Q: What are the starting sequences?

A: The target is a Chloroflexota protein containing an NADH:ubiquinone oxidoreductase 30 kDa subunit domain: MASTIGALGAAEAVLKPFATAINRPQPERLEVNIHPDNLLAAVRALVDESWGYLSAIVGLDRPAQLAAEGMSQPESAIDVLYLFCSGAAVVTLRITLSYSQAVIPTISGIAPTAMLYEWELREMFGVEVVGLRVTGHLILADDWPAGVYPLRKSFTGFNQPVAGAEGA

The binder is a 65-residue, three-helix minibinder: SDELERKAIKLGLEIFKELNGENNEESIEREIEVFKYILELYEDDPEQVELIVRANEIILEKLRR

Predicted structure:
Amino acid sequence: MASTIGALGAAEAVLKPFATAINRPQPERLEVNIHPDNLLAAVRALVDESWGYLSAIVGLDRPAQLAAEGMSQPESAIDVLYLFCSGAAVVTLRITLSYSQAVIPTISGIAPTAMLYEWELREMFGVEVVGLRVTGHLILADDWPAGVYPLRKSFTGFNQPVAGAEGA
Amino acid sequence: SDELERKAIKLGLEIFKELNGENNEESIEREIEVFKYILELYEDDPEQVELIVRANEIILEKLRR
């Protein structure tokens, strides 16, 4: 635990210049919210310190819903989580993207294993990854309809009308 | 289901091993915990877990060619 606390403290110090929010959801986890424009700098800062390794990149679809009484309605978003690990310590870089600007830069020049996760993210969530140099589909059939993203919550199969990104 | 989630974790770990190549027991135990965390993010949508399992199967088949 002492080495984990130290590792998280080091990562926090490295990431703080880029953070819009910092949270400790559990003793072994640090979550840092980062604006997309700072993603590359944040990843490079971790890697330059030799802080751990990239474990995964995960997309989360958070479509707008009716707000609870008295609350403002949340905006539809896609979160992209970059999980880095060092021993028991897990650092999550959380990027929040609006549906209209779901764009991130590739980090594959810094962390080469990111390329596979980024390819999956693009296909399954419709996130544009600038600089990702792969073409075609990793997962989906070659004739998969454009604009249909299976891990968006609006996806219910092919019964929905062809009308932008909203579900049927 | 617990069985579907276990399968998703196993496939995610196999993909991680294909990408990283090394059998480091500590990092493997850590990756299992990371994939459990990832699945908790989806736990209220079992259809997404089914899609993740199928996607992971396809990815793994391609990595092993």

Q: Where does it sit?

A: Binder helix 2 lies across the target's strands, including Tyr53, Ser55 and Leu60. Helices 1 and 3 meet the target helix bearing Leu116, and helix 3 also reaches target loops around Ile139 and Leu151. All structures and binding effects here are computed predictions, not laboratory measurements.

Q: Binder Asn56, in helix 3, grazes target Glu120. Would Asn56→His make predicted binding worse or better?

A: Better, so it is kept. His56 hydrogen-bonds to Glu120, probably because its ring carries a donor farther toward the carboxylate. Binder Leu19 also gains contact with target Thr113.

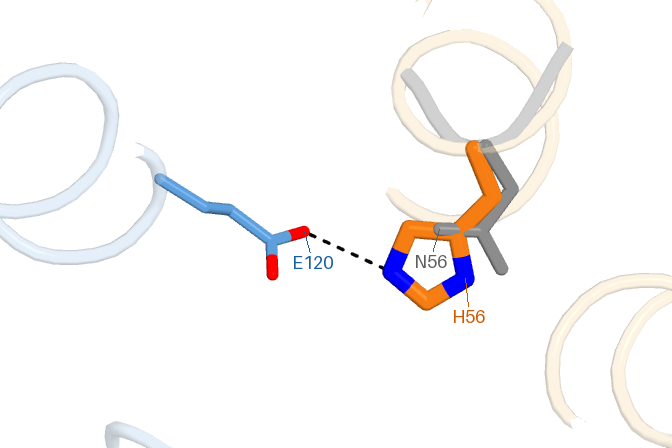
Asn56→His beside target Glu120, with the old side chain gray, the new one orange and target residues blue. Here and below, any dashes link polar atoms that lie close in one sampled model; some don't hold up in repeat predictions, and the text doesn't count them.

Q: Next come Asn20→Ala in helix 1 and Glu26→Gln in helix 2. Asn20 brushes target Thr113, while Glu26 has no steady contact. Is the prediction better, worse or a tie?

A: Far worse. Neither new residue holds the target, the binder shifts, and helix 1 loses contact with target Tyr53, Thr113 and Leu116. The two mutations' effects cannot be separated.

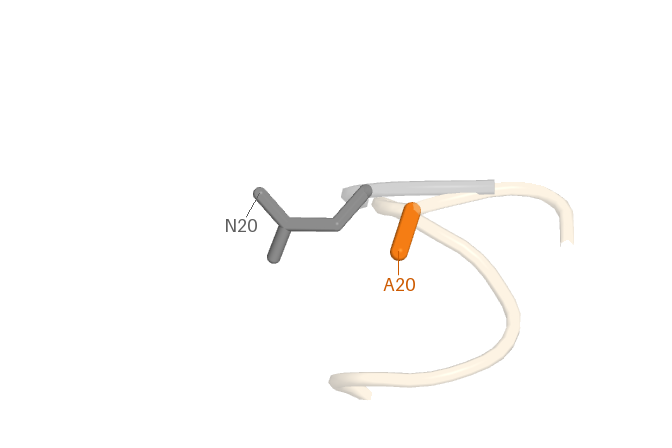
Asn20→Ala, with the old binder overlaid on the new pose.

Q: Binder Glu31, in helix 2, hydrogen-bonds to target Tyr53 and Ser55, and His56 to target Glu120. Is modelled binding up, down or flat after Glu31→Arg with His56→Arg?

A: Sharply down, and the binder cannot be placed reliably. Arginine cannot accept hydrogen bonds as glutamate does, which may matter at 31, but either mutation could be responsible.

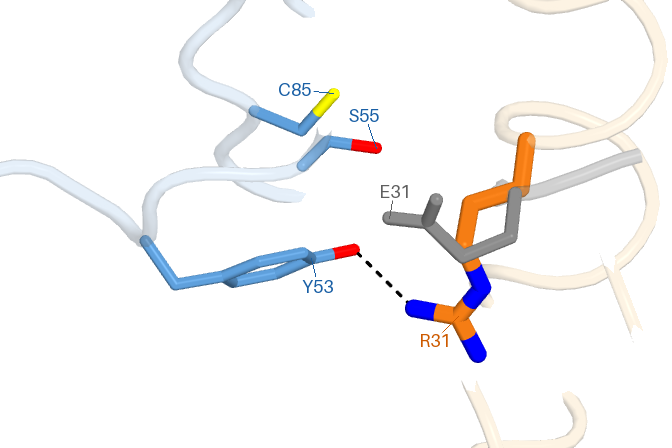
Glu31→Arg with target Tyr53, Ser55 and Cys85.

Q: In helix 2, Leu41 rests on target Leu60 and Leu81. Tyr42 covers target Val58 and Leu60 and hydrogen-bonds to the Gly59 backbone. What is the predicted verdict on Leu41→Met with Tyr42→Val?

A: Unfavourable. Met41 keeps both contacts, but Val42 only skims Leu60. Losing tyrosine's reach and hydroxyl is the likelier cause, though it is not isolated.

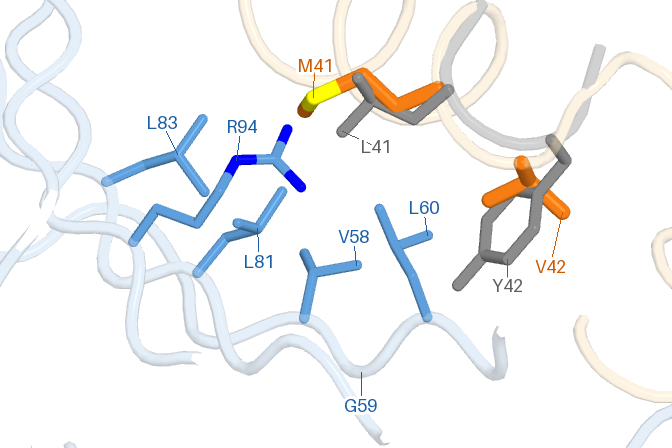
Leu41→Met and Tyr42→Val with target Val58, Gly59, Leu60 and Leu81.

Q: Another variant pairs Leu41→Gln, against those same leucines, with Asp45→Gln, at a binder loop residue salt-bridged to target Lys153. How does its expected affinity compare with the best design so far?

A: It falls far short. Gln41 loses Leu81, the salt bridge disappears, and binder Gln48 loses its hydrogen bond to the target Leu151 backbone. A polar group on a greasy patch and a missing charge may both hurt.

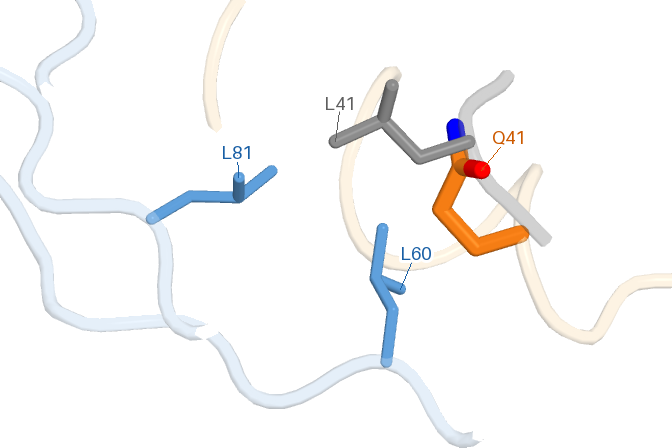
Leu41→Gln with target Leu60 and Leu81.

Q: Leu19, in helix 1, sits against target Thr113, Leu116 and Tyr117. Would Leu19→Met help or hurt in the model?

A: It hurts. Methionine touches the same residues, so the contacts offer no explanation. Branched, less flexible leucine may simply fit more snugly.

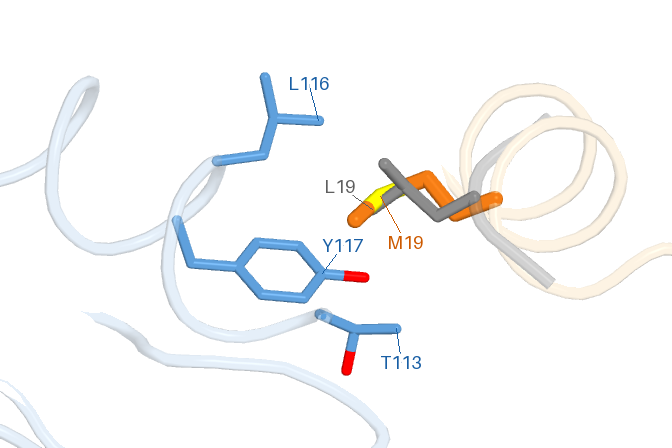
Leu19→Met with target Thr113, Leu116 and Tyr117.

Q: Take Asn20→Met alone, where the asparagine grazes target Thr113. Better, worse or a tie in the prediction?

A: Far worse. Methionine grazes Thr113 too, leaving the drop unexplained by contacts.

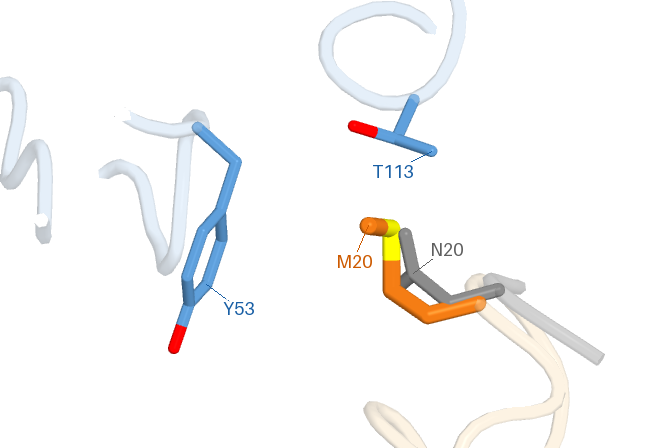
Asn20→Met with target Tyr53 and Thr113.

Q: Arg30, in helix 2, lies on target Gly87 and Ala88 and hydrogen-bonds to the Gly87 backbone. Does computed binding rise, fall or hold after Arg30→Ala?

A: It falls. Ala30 touches target Cys85 instead, and new contacts from binder Glu26 and Val34 do not compensate. This target loop seems to favour a longer side chain that donates a hydrogen bond.

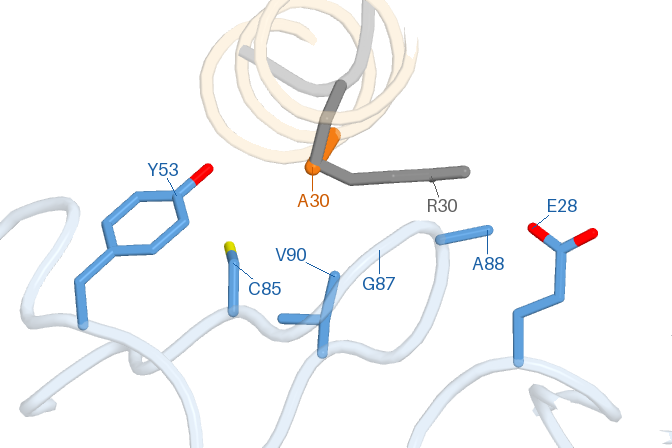
Arg30→Ala with target Cys85, Gly87 and Ala88.

Q: Asn20 lightly touches target Thr113, and Ile59, in helix 3, nestles among target Leu116, Glu120, Leu138 and Ile139. What verdict does the model give Asn20→Asp with Ile59→Leu?

A: Strongly unfavourable. Asp20 has no steady contact, binder Leu19 loses Thr113, and Leu59 loses Glu120 and Ile139. The added charge, the altered branching or both could be at fault.

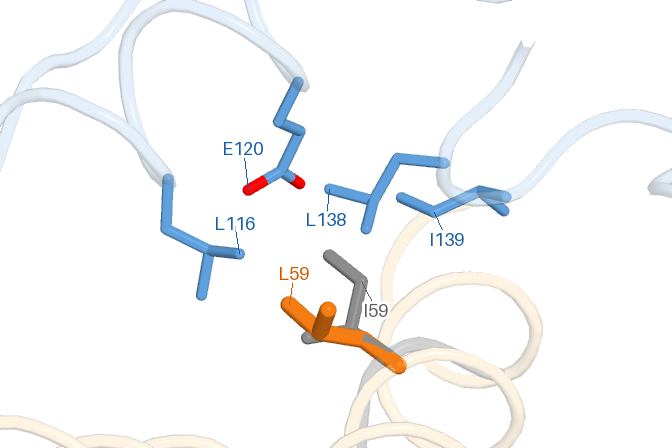
Ile59→Leu with target Leu116, Glu120, Leu138 and Ile139.

Q: Gly12, in helix 1, has no steady target contact. Leu51, in helix 3, meets target Leu151, Phe155 and Phe158. How does Gly12→Tyr with Leu51→Ile compare in predicted affinity?

A: It outperforms the best design so far, and both mutations carry forward. Ile51 contacts target Pro150, Leu151 and Phe155, while Tyr12 makes no steady contact. Isoleucine may suit this hydrophobic patch, or replacing glycine may steady helix 1.

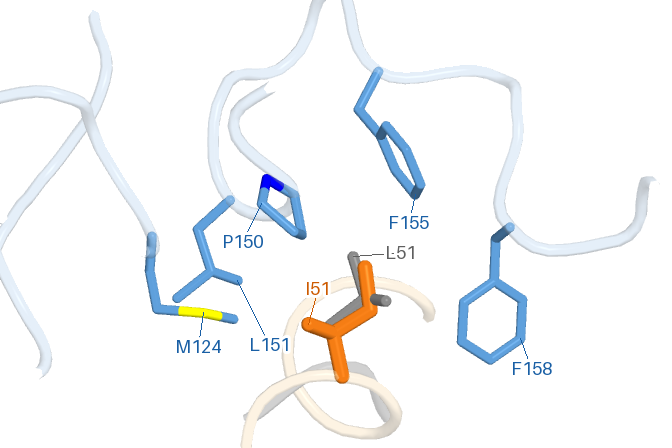
Leu51→Ile with target Pro150, Leu151, Phe155 and Phe158.

Q: Would Asn20→Leu, at that light contact with target Thr113, make modelled binding worse or better?

A: Much worse. Leu20 has no lasting contact, the binder moves, and helix 1 loses target Tyr53, Leu116 and Tyr117. Every variant replacing Asn20 has fared badly, so it may shape the end of helix 1 in a way the contacts do not show.

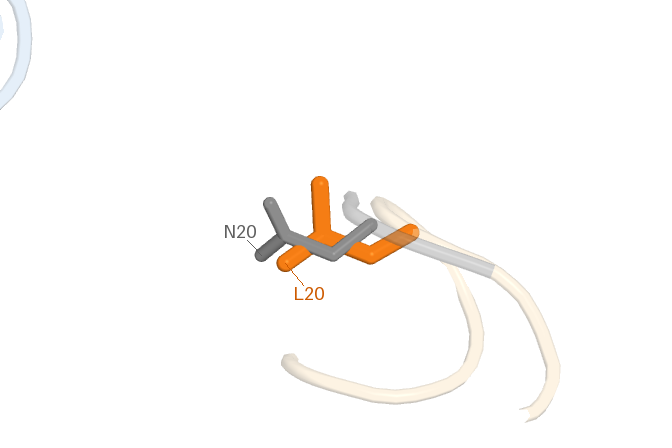
Asn20→Leu, with the old binder superimposed on the new pose.

Q: His56 hydrogen-bonds to target Glu120. How would you tag the prediction for His56→Phe: better, worse or tie?

A: Worse, by a wide margin. The binder adopts a different pose, with Phe56 just reaching target Leu151. Phenylalanine offers a ring but no donor, suggesting that histidine's polarity matters.

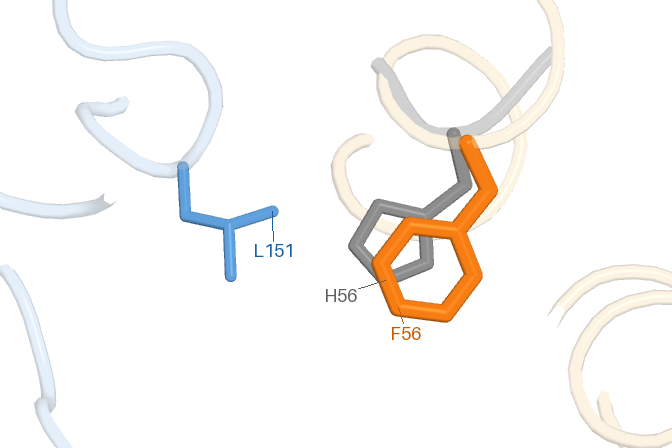
His56→Phe with target Leu151, the old binder overlaid on the new pose.

Q: Ala55, in helix 3, touches target Ile139. Is predicted binding up, down or flat after Ala55→Ser?

A: About flat, so alanine stays. Serine keeps the contact, presumably because it is nearly as small.

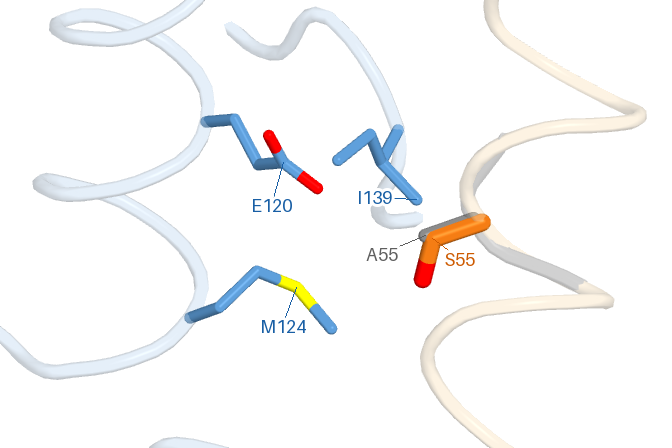
Ala55→Ser with target Glu120, Met124 and Ile139.

Q: In helix 3, Ile51 contacts target Pro150, Leu151 and Phe155, and Leu63 contacts target Leu116. What is the computed verdict on Ile51→Phe with Leu63→Phe?

A: Very unfavourable. Phe51 keeps Pro150 but trades Leu151 and Phe155 for target Met124. Phe63 keeps Leu116, while binder Ile59 loses target Glu120. One or both rings may be too bulky for helix 3 to seat well.

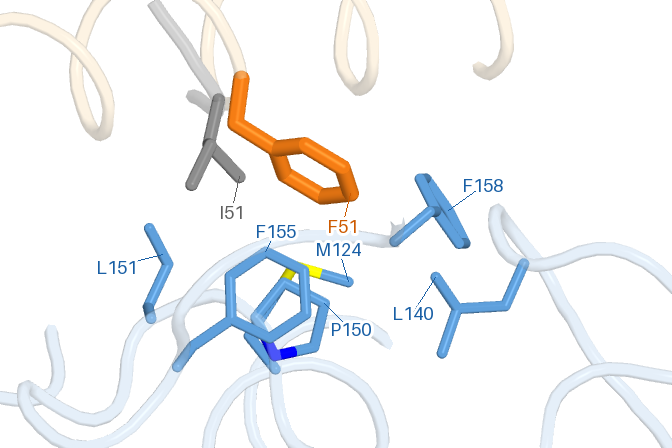
Ile51→Phe with target Met124, Pro150, Leu151 and Phe155.

Q: Tyr37, in helix 2, leans on target Arg29 and Leu83. How does Tyr37→Met compare in expected affinity?

A: It closely matches the best design so far, and tyrosine stays. Methionine keeps Arg29 and swaps Leu83 for target Val90, so a sizeable nonpolar surface seems sufficient.

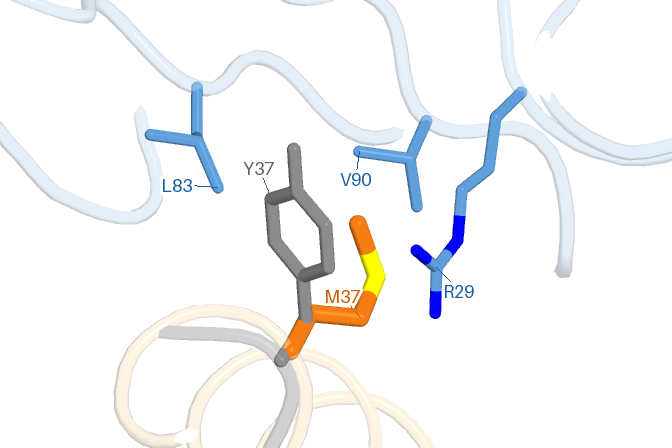
Tyr37→Met with target Arg29, Leu83 and Val90.

Q: In helix 2, Ser27 has no steady contact, and Arg30 rests on target Gly87 and Ala88. Would Ser27→Ile with Arg30→Gln weaken or strengthen predicted binding?

A: Strengthen it, and both are kept. Ile27 packs against target Tyr53, Gln30 hydrogen-bonds to the Gly87 and Ala88 backbones, and binder Glu31 gains packing with target Ser55. Covering an aromatic ring and pairing an amide with exposed backbone could each contribute.

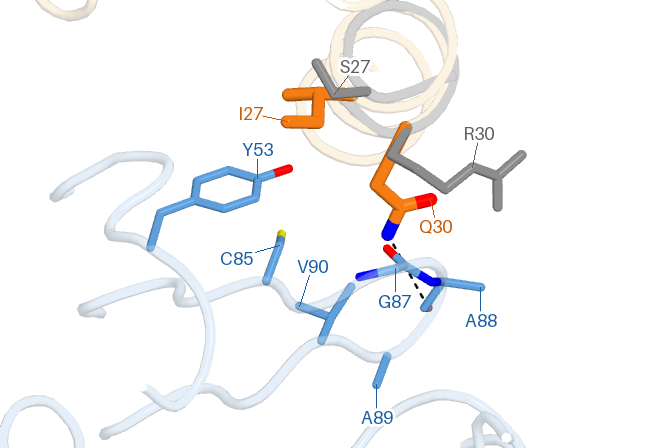
Ser27→Ile and Arg30→Gln with target Tyr53, Gly87 and Ala88.

Q: Gln30 holds those backbones, and Ala55 touches target Ile139. Is Gln30→Lys with Ala55→Lys predicted to be better, worse or a tie?

A: Far worse, although Lys30 forms a salt bridge with target Glu28 and Lys55 with target Glu120. The Gly87 hydrogen bond goes, binder Ile27 loses target Tyr53, binder Leu19 loses target Thr113, and binder Glu33 comes near the like-charged Glu28. The long lysines may disturb more than their charges repay.

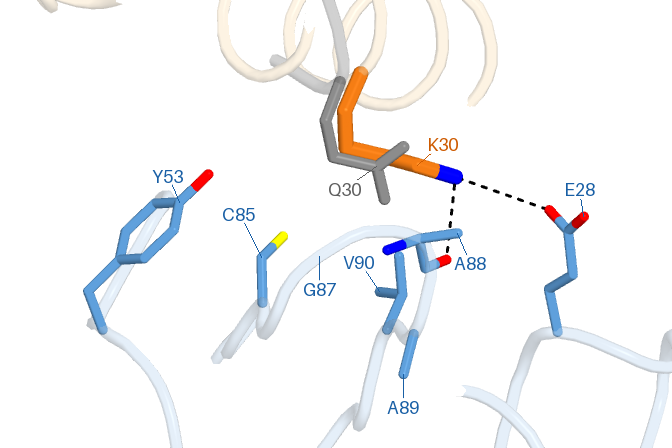
Gln30→Lys with target Glu28, Gly87, Ala88 and Val90.

Q: Which design comes out best overall?

A: The one carrying Gly12→Tyr, Ser27→Ile, Arg30→Gln, Leu51→Ile and Asn56→His. It is predicted to bind far better than the start, with a confidently modelled interface: SDELERKAIKLYLEIFKELNGENNEEIIEQEIEVFKYILELYEDDPEQVEIIVRAHEIILEKLRR

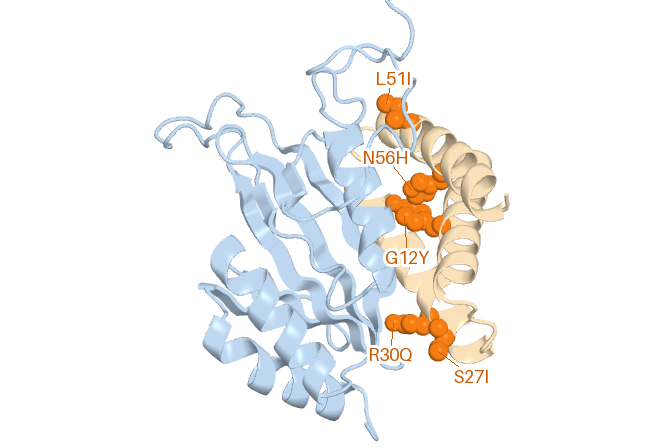
The final complex, with the target pale blue, the binder pale orange and changed side chains as orange spheres.

Q: What does this target want from a binder?

A: The predictions favour closely fitted aliphatic side chains: binder Leu19 and Ile59 against target Leu116, Leu41 on target Leu60, Ile51 by target Leu151 and Phe155, and Ile27 alongside Phe16 on target Tyr53. They also favour well-placed hydrogen bonds, from binder His56 to target Glu120, Gln30 to the target's Gly87 loop, Glu31 to target Tyr53 and Ser55, and Tyr42 to the target Gly59 backbone. Support for several of these comes only from paired mutations.

Binder position 37 accepts tyrosine or methionine, and 55 accepts alanine or serine. The predictions argue against replacing Asn20, methionine at 19, alanine at 30 and phenylalanine at 56. Less certainly, they discourage glutamine at 41 and 45, bulky rings at 51 and 63, and added positive charges that disrupt existing contacts.